Q: How does a nanobody hold on to helices where charged and polar side chains surround only a few greasy patches? That is the problem posed by this site on probable prefoldin subunit 6, from Eumetazoa.

The target is: MTEEIQMNLKTEMDKYKQVERDYHKALSQRQQLDGQLNENIAVKKELDLLKSQDDVFKLIGPVLIKQDLEEAKQNVSKRMEYISSELKRVEELIASLDKKQDMHQETLEKYQQMFQQAQIKASLNQPKA

The starting nanobody is: DVQLVESGGGSVQAGGSLRLSCAASGRTVSRYIMAWFRQAPGKEREFVVAINALLGETSYADSVKGRFTISVDNAKDTVYLQMNSLKPEDTAVYYCAAGRSWSADENYYQYWGLGTQVTVSS

This is the structural model for those sequences.
Amino acid sequence: MTEEIQMNLKTEMDKYKQVERDYHKALSQRQQLDGQLNENIAVKKELDLLKSQDDVFKLIGPVLIKQDLEEAKQNVSKRMEYISSELKRVEELIASLDKKQDMHQETLEKYQQMFQQAQIKASLNQPKA
Amino acid sequence: DVQLVESGGGSVQAGGSLRLSCAASGRTVSRYIMAWFRQAPGKEREFVVAINALLGETSYADSVKGRFTISVDNAKDTVYLQMNSLKPEDTAVYYCAAGRSWSADENYYQYWGLGTQVTVSS
Repeated sequence: MTEEIQMNLKTEMDKYKQVERDYHKALSQRQQLDGQLNENIAVKKELDLLKSQDDVFKLIGPVLIKQDLEEAKQNVSKRMEYISSELKRVEELIASLDKKQDMHQETLEKYQQMFQQAQIKASLNQPKA
Repeated sequence: DVQLVESGGGSVQAGGSLRLSCAASGRTVSRYIMAWFRQAPGKEREFVVAINALLGETSYADSVKGRFTISVDNAKDTVYLQMNSLKPEDTAVYYCAAGRSWSADENYYQYWGLGTQVTVSS
């Protein structure tokens, strides 16, 4: 009985730790995507300040190539849409991992309580010295 | 959804002690990794200590090891930071934070208090 509870604790603890690692990775992913989105927001704001005849250049290696202003705006907007879609996917993953972690924590609390109760029973059944 | 309120900050002479409290509401502290961070004027916020109350695990920054002790009162949903042998270098705003993963990186913590000022005079 106590050995079975200890094995269940170990198994559930391993699951809890795996979700913690997955959660950490998902947060890192979100941070990277948030940074990329903020960079593109800043670029879009700068492009929106330009007049239709202003020159826009794109750096390709060591060479600056003139780029159409409206095409530059469209390209940044498409990238922002892609990054926002990826952020939504990662946010859904984080929410799923959060729910899994709540489940593992509840199960761990139950096994810890069962283990404590089993130890109390064992101490009450021991001959007094 | 967790709300964190720090208290216990103040002024103390070098070598003195202070005890900070972080009261949590909304969810129990045992559901999170609880951490303290601090920010001195003109510096980036830095990690001080974290605790996983469910597993009983702690991690301290090297600069505070042996001087600071973190603890949890689950019945009160409160985290404590006992700060002993305080130095002028410990002067900072101290923030309580809660998250789901171990990290010394502040970006991995989802919930933050507003901070409490600690000032250590030489």

A: It has to pair charges and cover those patches together. Every structure and outcome here is a computed prediction, untested by experiment. Numbering runs sequentially along each chain, without an antibody scheme.

At the start, the binder's CDR1 arginines R27 and R31 pair with target D102, and R31 also with E106 and E109. In CDR2, L54 and L55 rest against target Y16. In CDR3, R100 pairs with target D98 and D102, while Y108 covers target H24, L27 and S28. Each variant is made from the best design so far, the baseline, and compared with it.

Q: Is R31K/Y32K/I33T/N107H bad news for binding?

A: Yes, predicted binding suffers badly. Binder R31 pairs with three target acids and N107 rests on target Q31, while Y32 and I33 only graze the surface. The variant has no reliable placement, so the damage can't be traced to one edit.

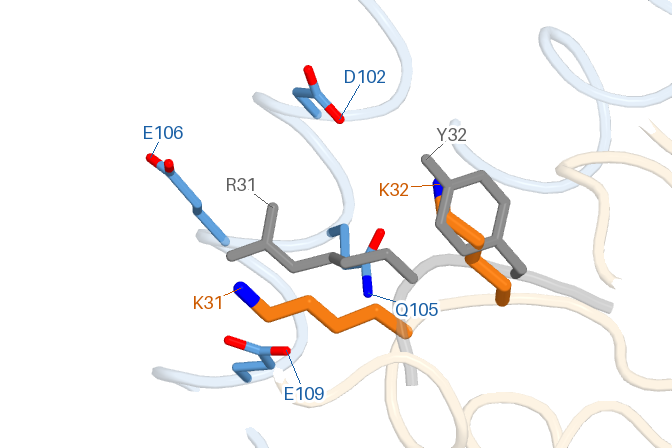
R31K and Y32K near target D102, Q105, E106 and E109, with old side chains gray, new ones orange and target residues blue. Only one of the repeated predictions is pictured each time, with dashes for its possible hydrogen bonds; the discussion ignores those that don't recur across predictions.

Q: Would L55F/Y108D tighten or loosen the grip?

A: Loosen it, in the prediction. Phenylalanine keeps leucine's contacts with target M13 and Y16 and adds K17 and L108. Aspartate hydrogen-bonds to target H24 and still meets L27, but gives up tyrosine's contact with S28. Binder R27 also loses its salt bridge, and N52 its hydrogen bond to target Y16. These losses may outweigh the wider reach at 55.

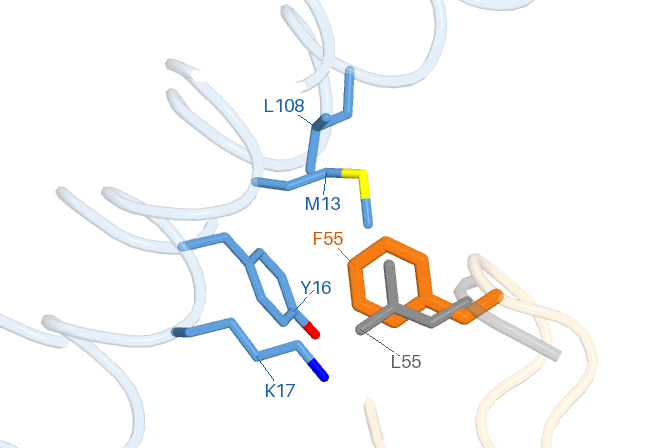
L55F beside target M13, Y16, K17 and L108.

Q: Compare S30R/R31K with the baseline: which binds more tightly?

A: The variant is predicted to, and it becomes the baseline. Where serine only brushes the target, R30 forms a salt bridge with target E109 and a backbone hydrogen bond to Q105. Binder K31 keeps just one of arginine's three acid partners, D102, and R27 loses its own bridge there. Dividing the acids between two neighboring positive residues may suit their spacing along the helix.

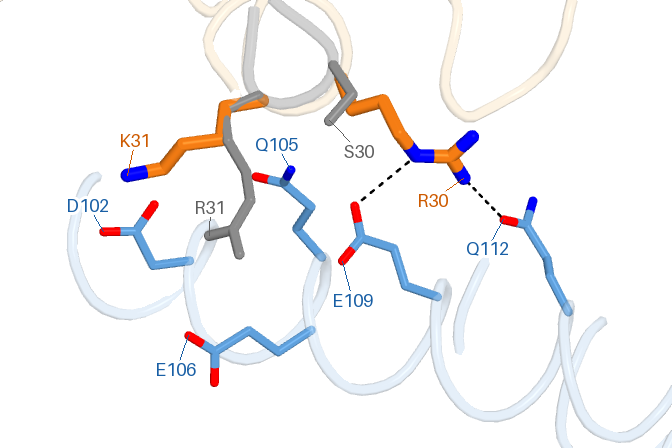
S30R and R31K with target D102, Q105, E106, E109 and Q112.

Q: Any binding penalty from R30K/K31I/L54F/D105R?

A: Yes, a large predicted penalty. Binder positions 30 and 31 lose their salt bridges to target E109 and D102. F54 covers the same residues as leucine but loses the backbone hydrogen bond to target Q112, and position 105 stays marginal. Binder E57 also parts from target K17. Losing three charge pairs is a plausible cause.

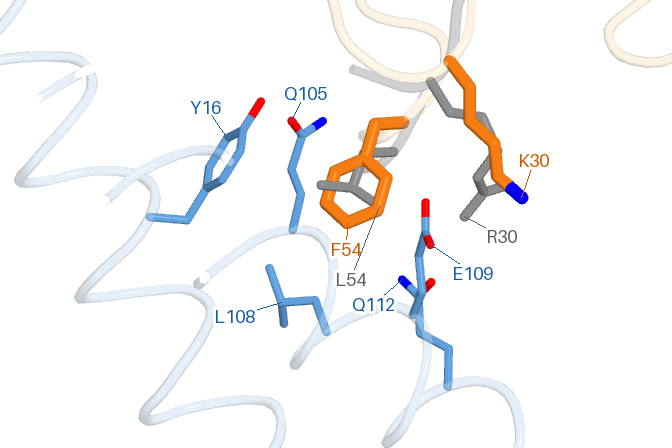
L54F and R30K with target Y16, Q105, L108, E109 and Q112.

Q: Suppose I drop N52L/Q110R from the panel. Would I miss a better binder?

A: Yes, it is predicted to bind better, and both edits join the baseline. Position 52 trades a hydrogen bond to target Y16 for nonpolar contact with it, joining binder L54 and L55 around that ring. Q110 skims target Y23, L27 and R30, whereas R110 makes no lasting contact. Binder S101 also gains a hydrogen bond to target E20. The leucine is an appealing explanation, though no variant isolates it.

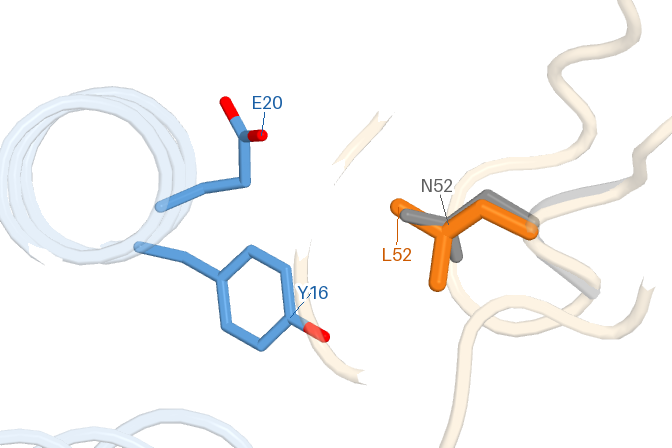
N52L beside target Y16 and E20.

Q: Is L55Y/S101N/D105E/Y108L neutral for binding?

A: No, it is computed to be very detrimental. In the baseline, L55 covers target M13, Y16 and K17, and Y108 covers target H24, L27 and S28. Binder S101 hydrogen-bonds to target E20 and H24, and D105 to target Q31. Disturbing all four may be too much, but the variant's position is too uncertain to read new contacts.

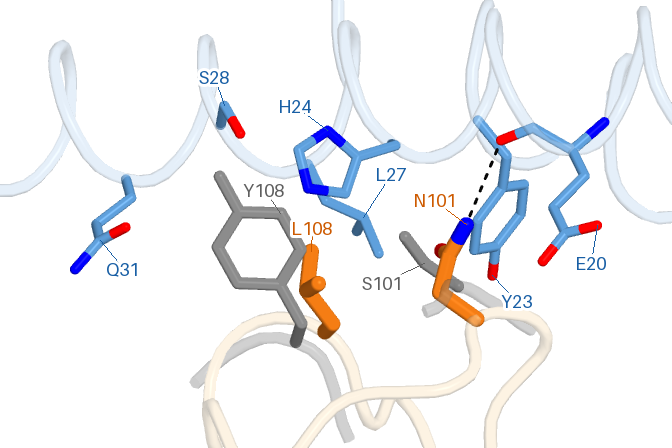
S101N and Y108L with target E20, Y23, H24, L27, S28 and Q31.

Q: Is K31Q/E57Y/R100D/W102K bad news?

A: Yes, modelled binding falls sharply, and no dependable complex emerges. The edits remove the charges that pair binder K31 with target D102 and binder E57 with target K17, and replace the tryptophan lying against target E20. R100D also puts an acid where arginine meets target D98 and D102, which probably brings repulsion.

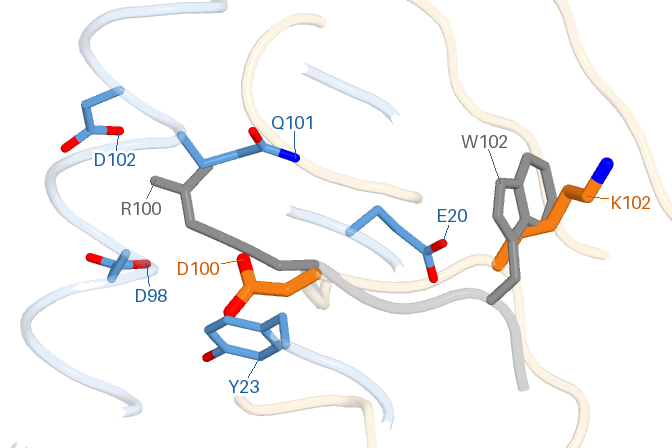
R100D and W102K, laid onto the baseline's pose, with target E20, Y23, D98, Q101 and D102.

Q: Would D105N/N107A tighten or loosen the grip?

A: Neither, likely: predicted binding is about the same, so the baseline stays. Asparagine keeps aspartate's hydrogen bond to target Q31, suggesting that the charge is dispensable. Position 107 hardly reaches target R30 and Q31 with either side chain.

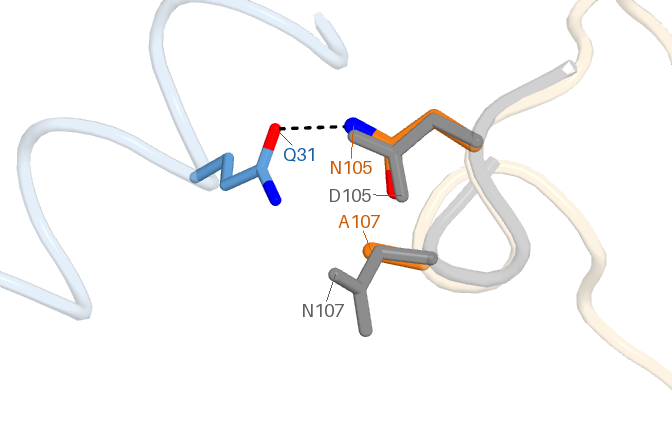
D105N and N107A near target Q31.

Q: Which binds more tightly, R27Y/E57D/D105N/Y108N or the baseline?

A: The baseline, by a wide predicted margin. The variant can't be placed with confidence. Binder R27 only grazes target E109, and D105N is tolerated in the previous variant, so suspicion falls on the other two edits. A shorter acid at 57 may miss target K17, and asparagine at 108 offers little surface for target H24, L27 and S28.

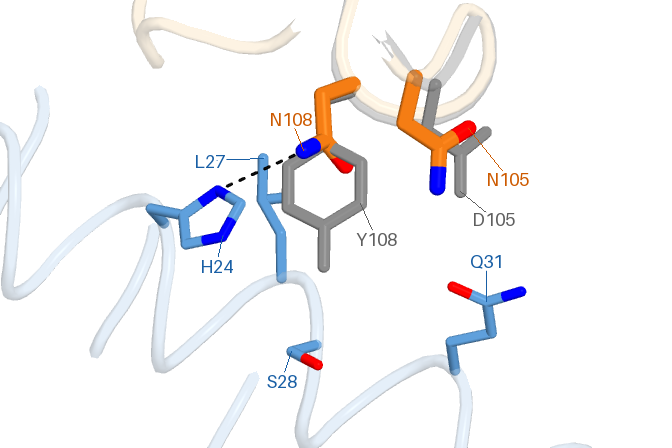
Y108N and D105N with target H24, L27, S28 and Q31.

Q: Any penalty from S101P/Y108F?

A: Yes, predicted binding declines. Proline lies against target E20, Y23, H24 and L27 but gives up serine's hydrogen bonds to E20 and H24. Phenylalanine, lacking tyrosine's hydroxyl, keeps target H24 and L27 but loses S28. Binder W102 also stops resting on target E20. Either edit could be responsible.

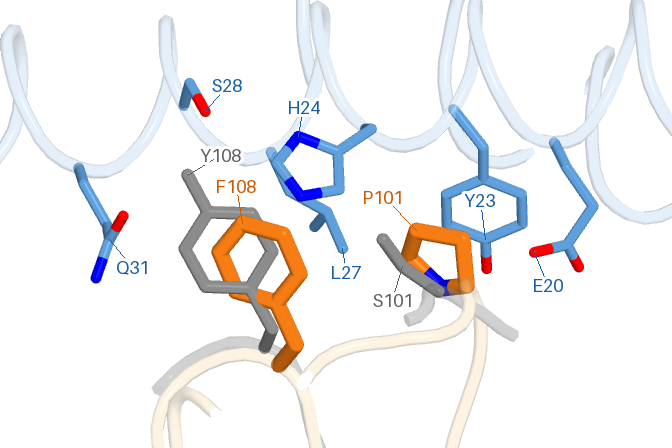
S101P and Y108F with target E20, Y23, H24, L27, S28 and Q31.

Q: If I drop L52I/L55M/R100S/D105E, do I miss a better binder?

A: No, expected binding declines steeply, with no trustworthy arrangement left to inspect. Three edits are fairly conservative, altering two leucines on target Y16 and the acid bonded to target Q31. R100S is the likeliest problem, since serine has neither the charge for target D98 and D102 nor the length to lie along Y23 and Q101.

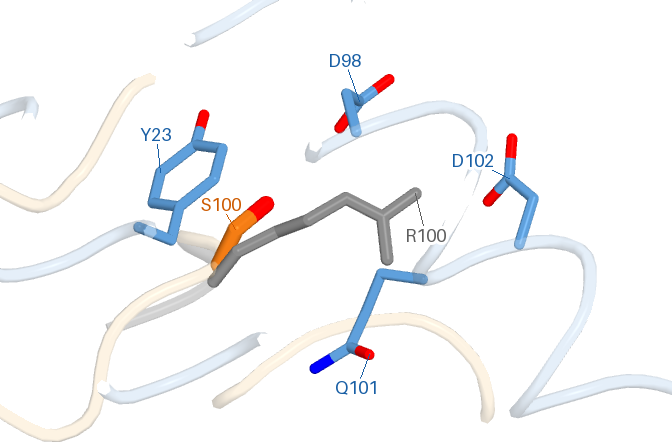
R100S, laid onto the baseline's pose, with target Y23, D98, Q101 and D102.

Q: Is L54Y/R100Q a neutral change?

A: No, it is strongly detrimental in the prediction, which leaves the binding geometry unresolved. Binder L54 fits among target Y16, Q105 and L108, where tyrosine may be too bulky. Glutamine keeps some of R100's length but can't make its salt bridges. All three variants that replace R100 fare very poorly, which points to a need for that arginine, although each carries other edits.

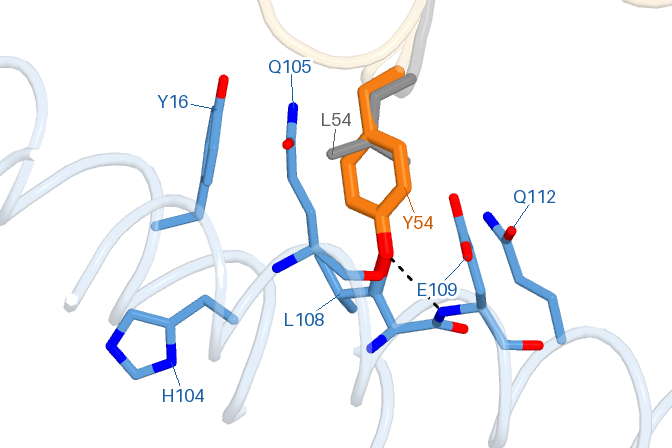
L54Y with target Y16, H104, Q105, L108, E109 and Q112.

Q: Is K31R/W102F/Y109Q/R110L bad news for binding?

A: Yes, computed binding suffers greatly, and the variant finds no convincing placement. The old contacts don't explain this well. Position 31 keeps a positive charge for target D102, position 102 stays aromatic beside target E20, and binder Y109 and R110 have no consistent target contact. Y109 might support the loop's shape, but that is a guess.

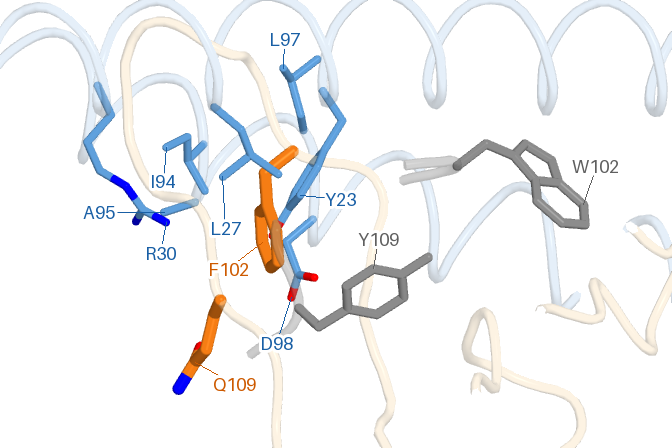
W102F and Y109Q, laid onto the baseline's pose, with target Y23, L27, R30, I94, L97 and D98.

Q: Would R27W/K31N tighten or loosen the grip?

A: Loosen it greatly, by prediction, leaving the new contacts unknown. Binder R27 only brushes target E109, but K31 pairs with target D102, a salt bridge that asparagine can't supply. The variants with isoleucine or glutamine at 31 also fare badly, so the charge probably matters, though the tryptophan may contribute.

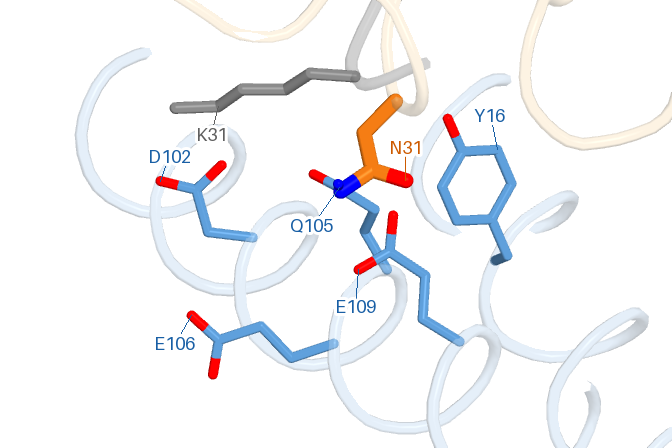
K31N, laid onto the baseline's pose, with target Y16, D102, Q105, E106 and E109.

Q: Compare S101V/W102N/D105N/N107A with the baseline: which binds more tightly?

A: The variant is predicted to, so all four edits carry forward. Valine exchanges serine's hydrogen bonds for nonpolar contact with target Y23, H24 and L27. N102 scarcely meets target E20, giving up tryptophan's packing and backbone hydrogen bonds. N105 still bonds to target Q31, and A107 stays peripheral. Since D105N/N107A alone is neutral, the gain probably comes from 101, 102 or both. Proline reaches the same patch in a losing variant, so covering it is no guarantee, and loop shape or the accompanying edits may matter.

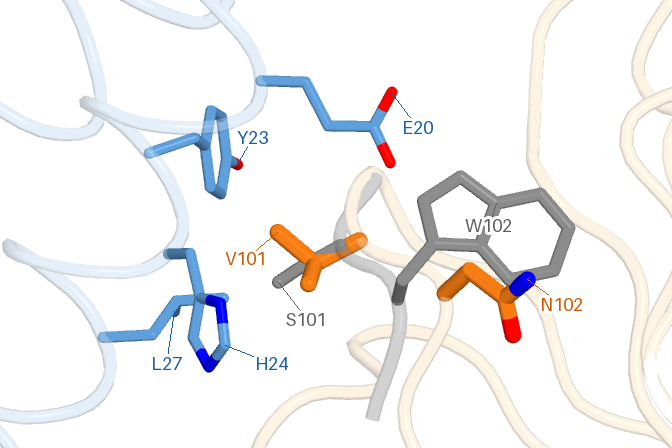
S101V and W102N with target E20, Y23, H24 and L27.

Q: Any binding penalty from Y108L/R110L?

A: Yes, a penalty is predicted. Leucine at binder position 108 keeps target H24 and L27 but loses S28, while position 110 shifts from grazing target D98 to grazing Y23. Binder V101 loses target L27, and N105 its bond to target Q31. Contacts gained by binder R30, K31 and N102 apparently don't compensate.

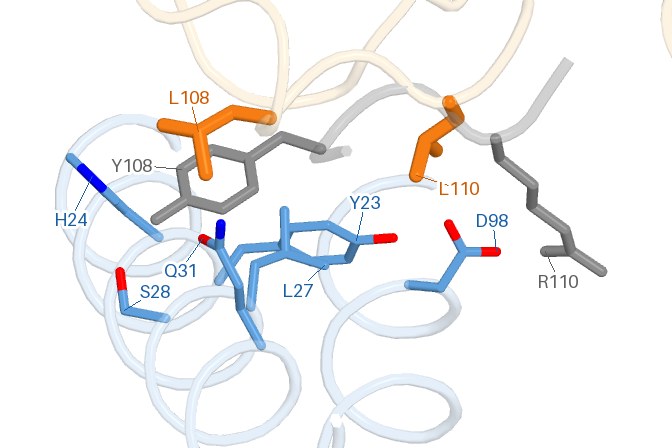
Y108L and R110L with target Y23, H24, L27, S28, Q31 and D98.

Q: Which design comes out best overall?

A: The one carrying S30R/R31K/N52L/S101V/W102N/D105N/N107A/Q110R. It is predicted to bind far better than the start, with a confidently modelled interface.

Its sequence is: DVQLVESGGGSVQAGGSLRLSCAASGRTVRKYIMAWFRQAPGKEREFVVAILALLGETSYADSVKGRFTISVDNAKDTVYLQMNSLKPEDTAVYYCAAGRVNSANEAYYRYWGLGTQVTVSS

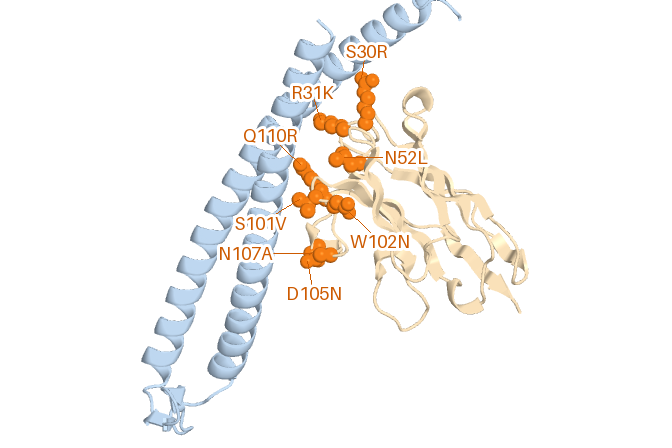
The whole final complex, with the target pale blue, the binder pale orange and side chains that differ from the start as orange spheres.

Q: So what does this target want from a binder?

A: The predictions favor matched charges around two nonpolar patches. Binder R30, K31 and R100 supply positive charge for target E109, D102 and D98, while binder E57 pairs with target K17. Leucines at 52, 54 and 55 surround target Y16. Binder V101 and Y108 share the patch at target Y23, H24 and L27, with the tyrosine also reaching S28. At 105, either aspartate or asparagine can hydrogen-bond to target Q31.

They disfavor losing the positive charge at binder positions 31 or 100, putting aromatic rings at 54 or 55, and replacing Y108, even with phenylalanine. Because the edits come in groups, each of these preferences is an inference from recurring patterns.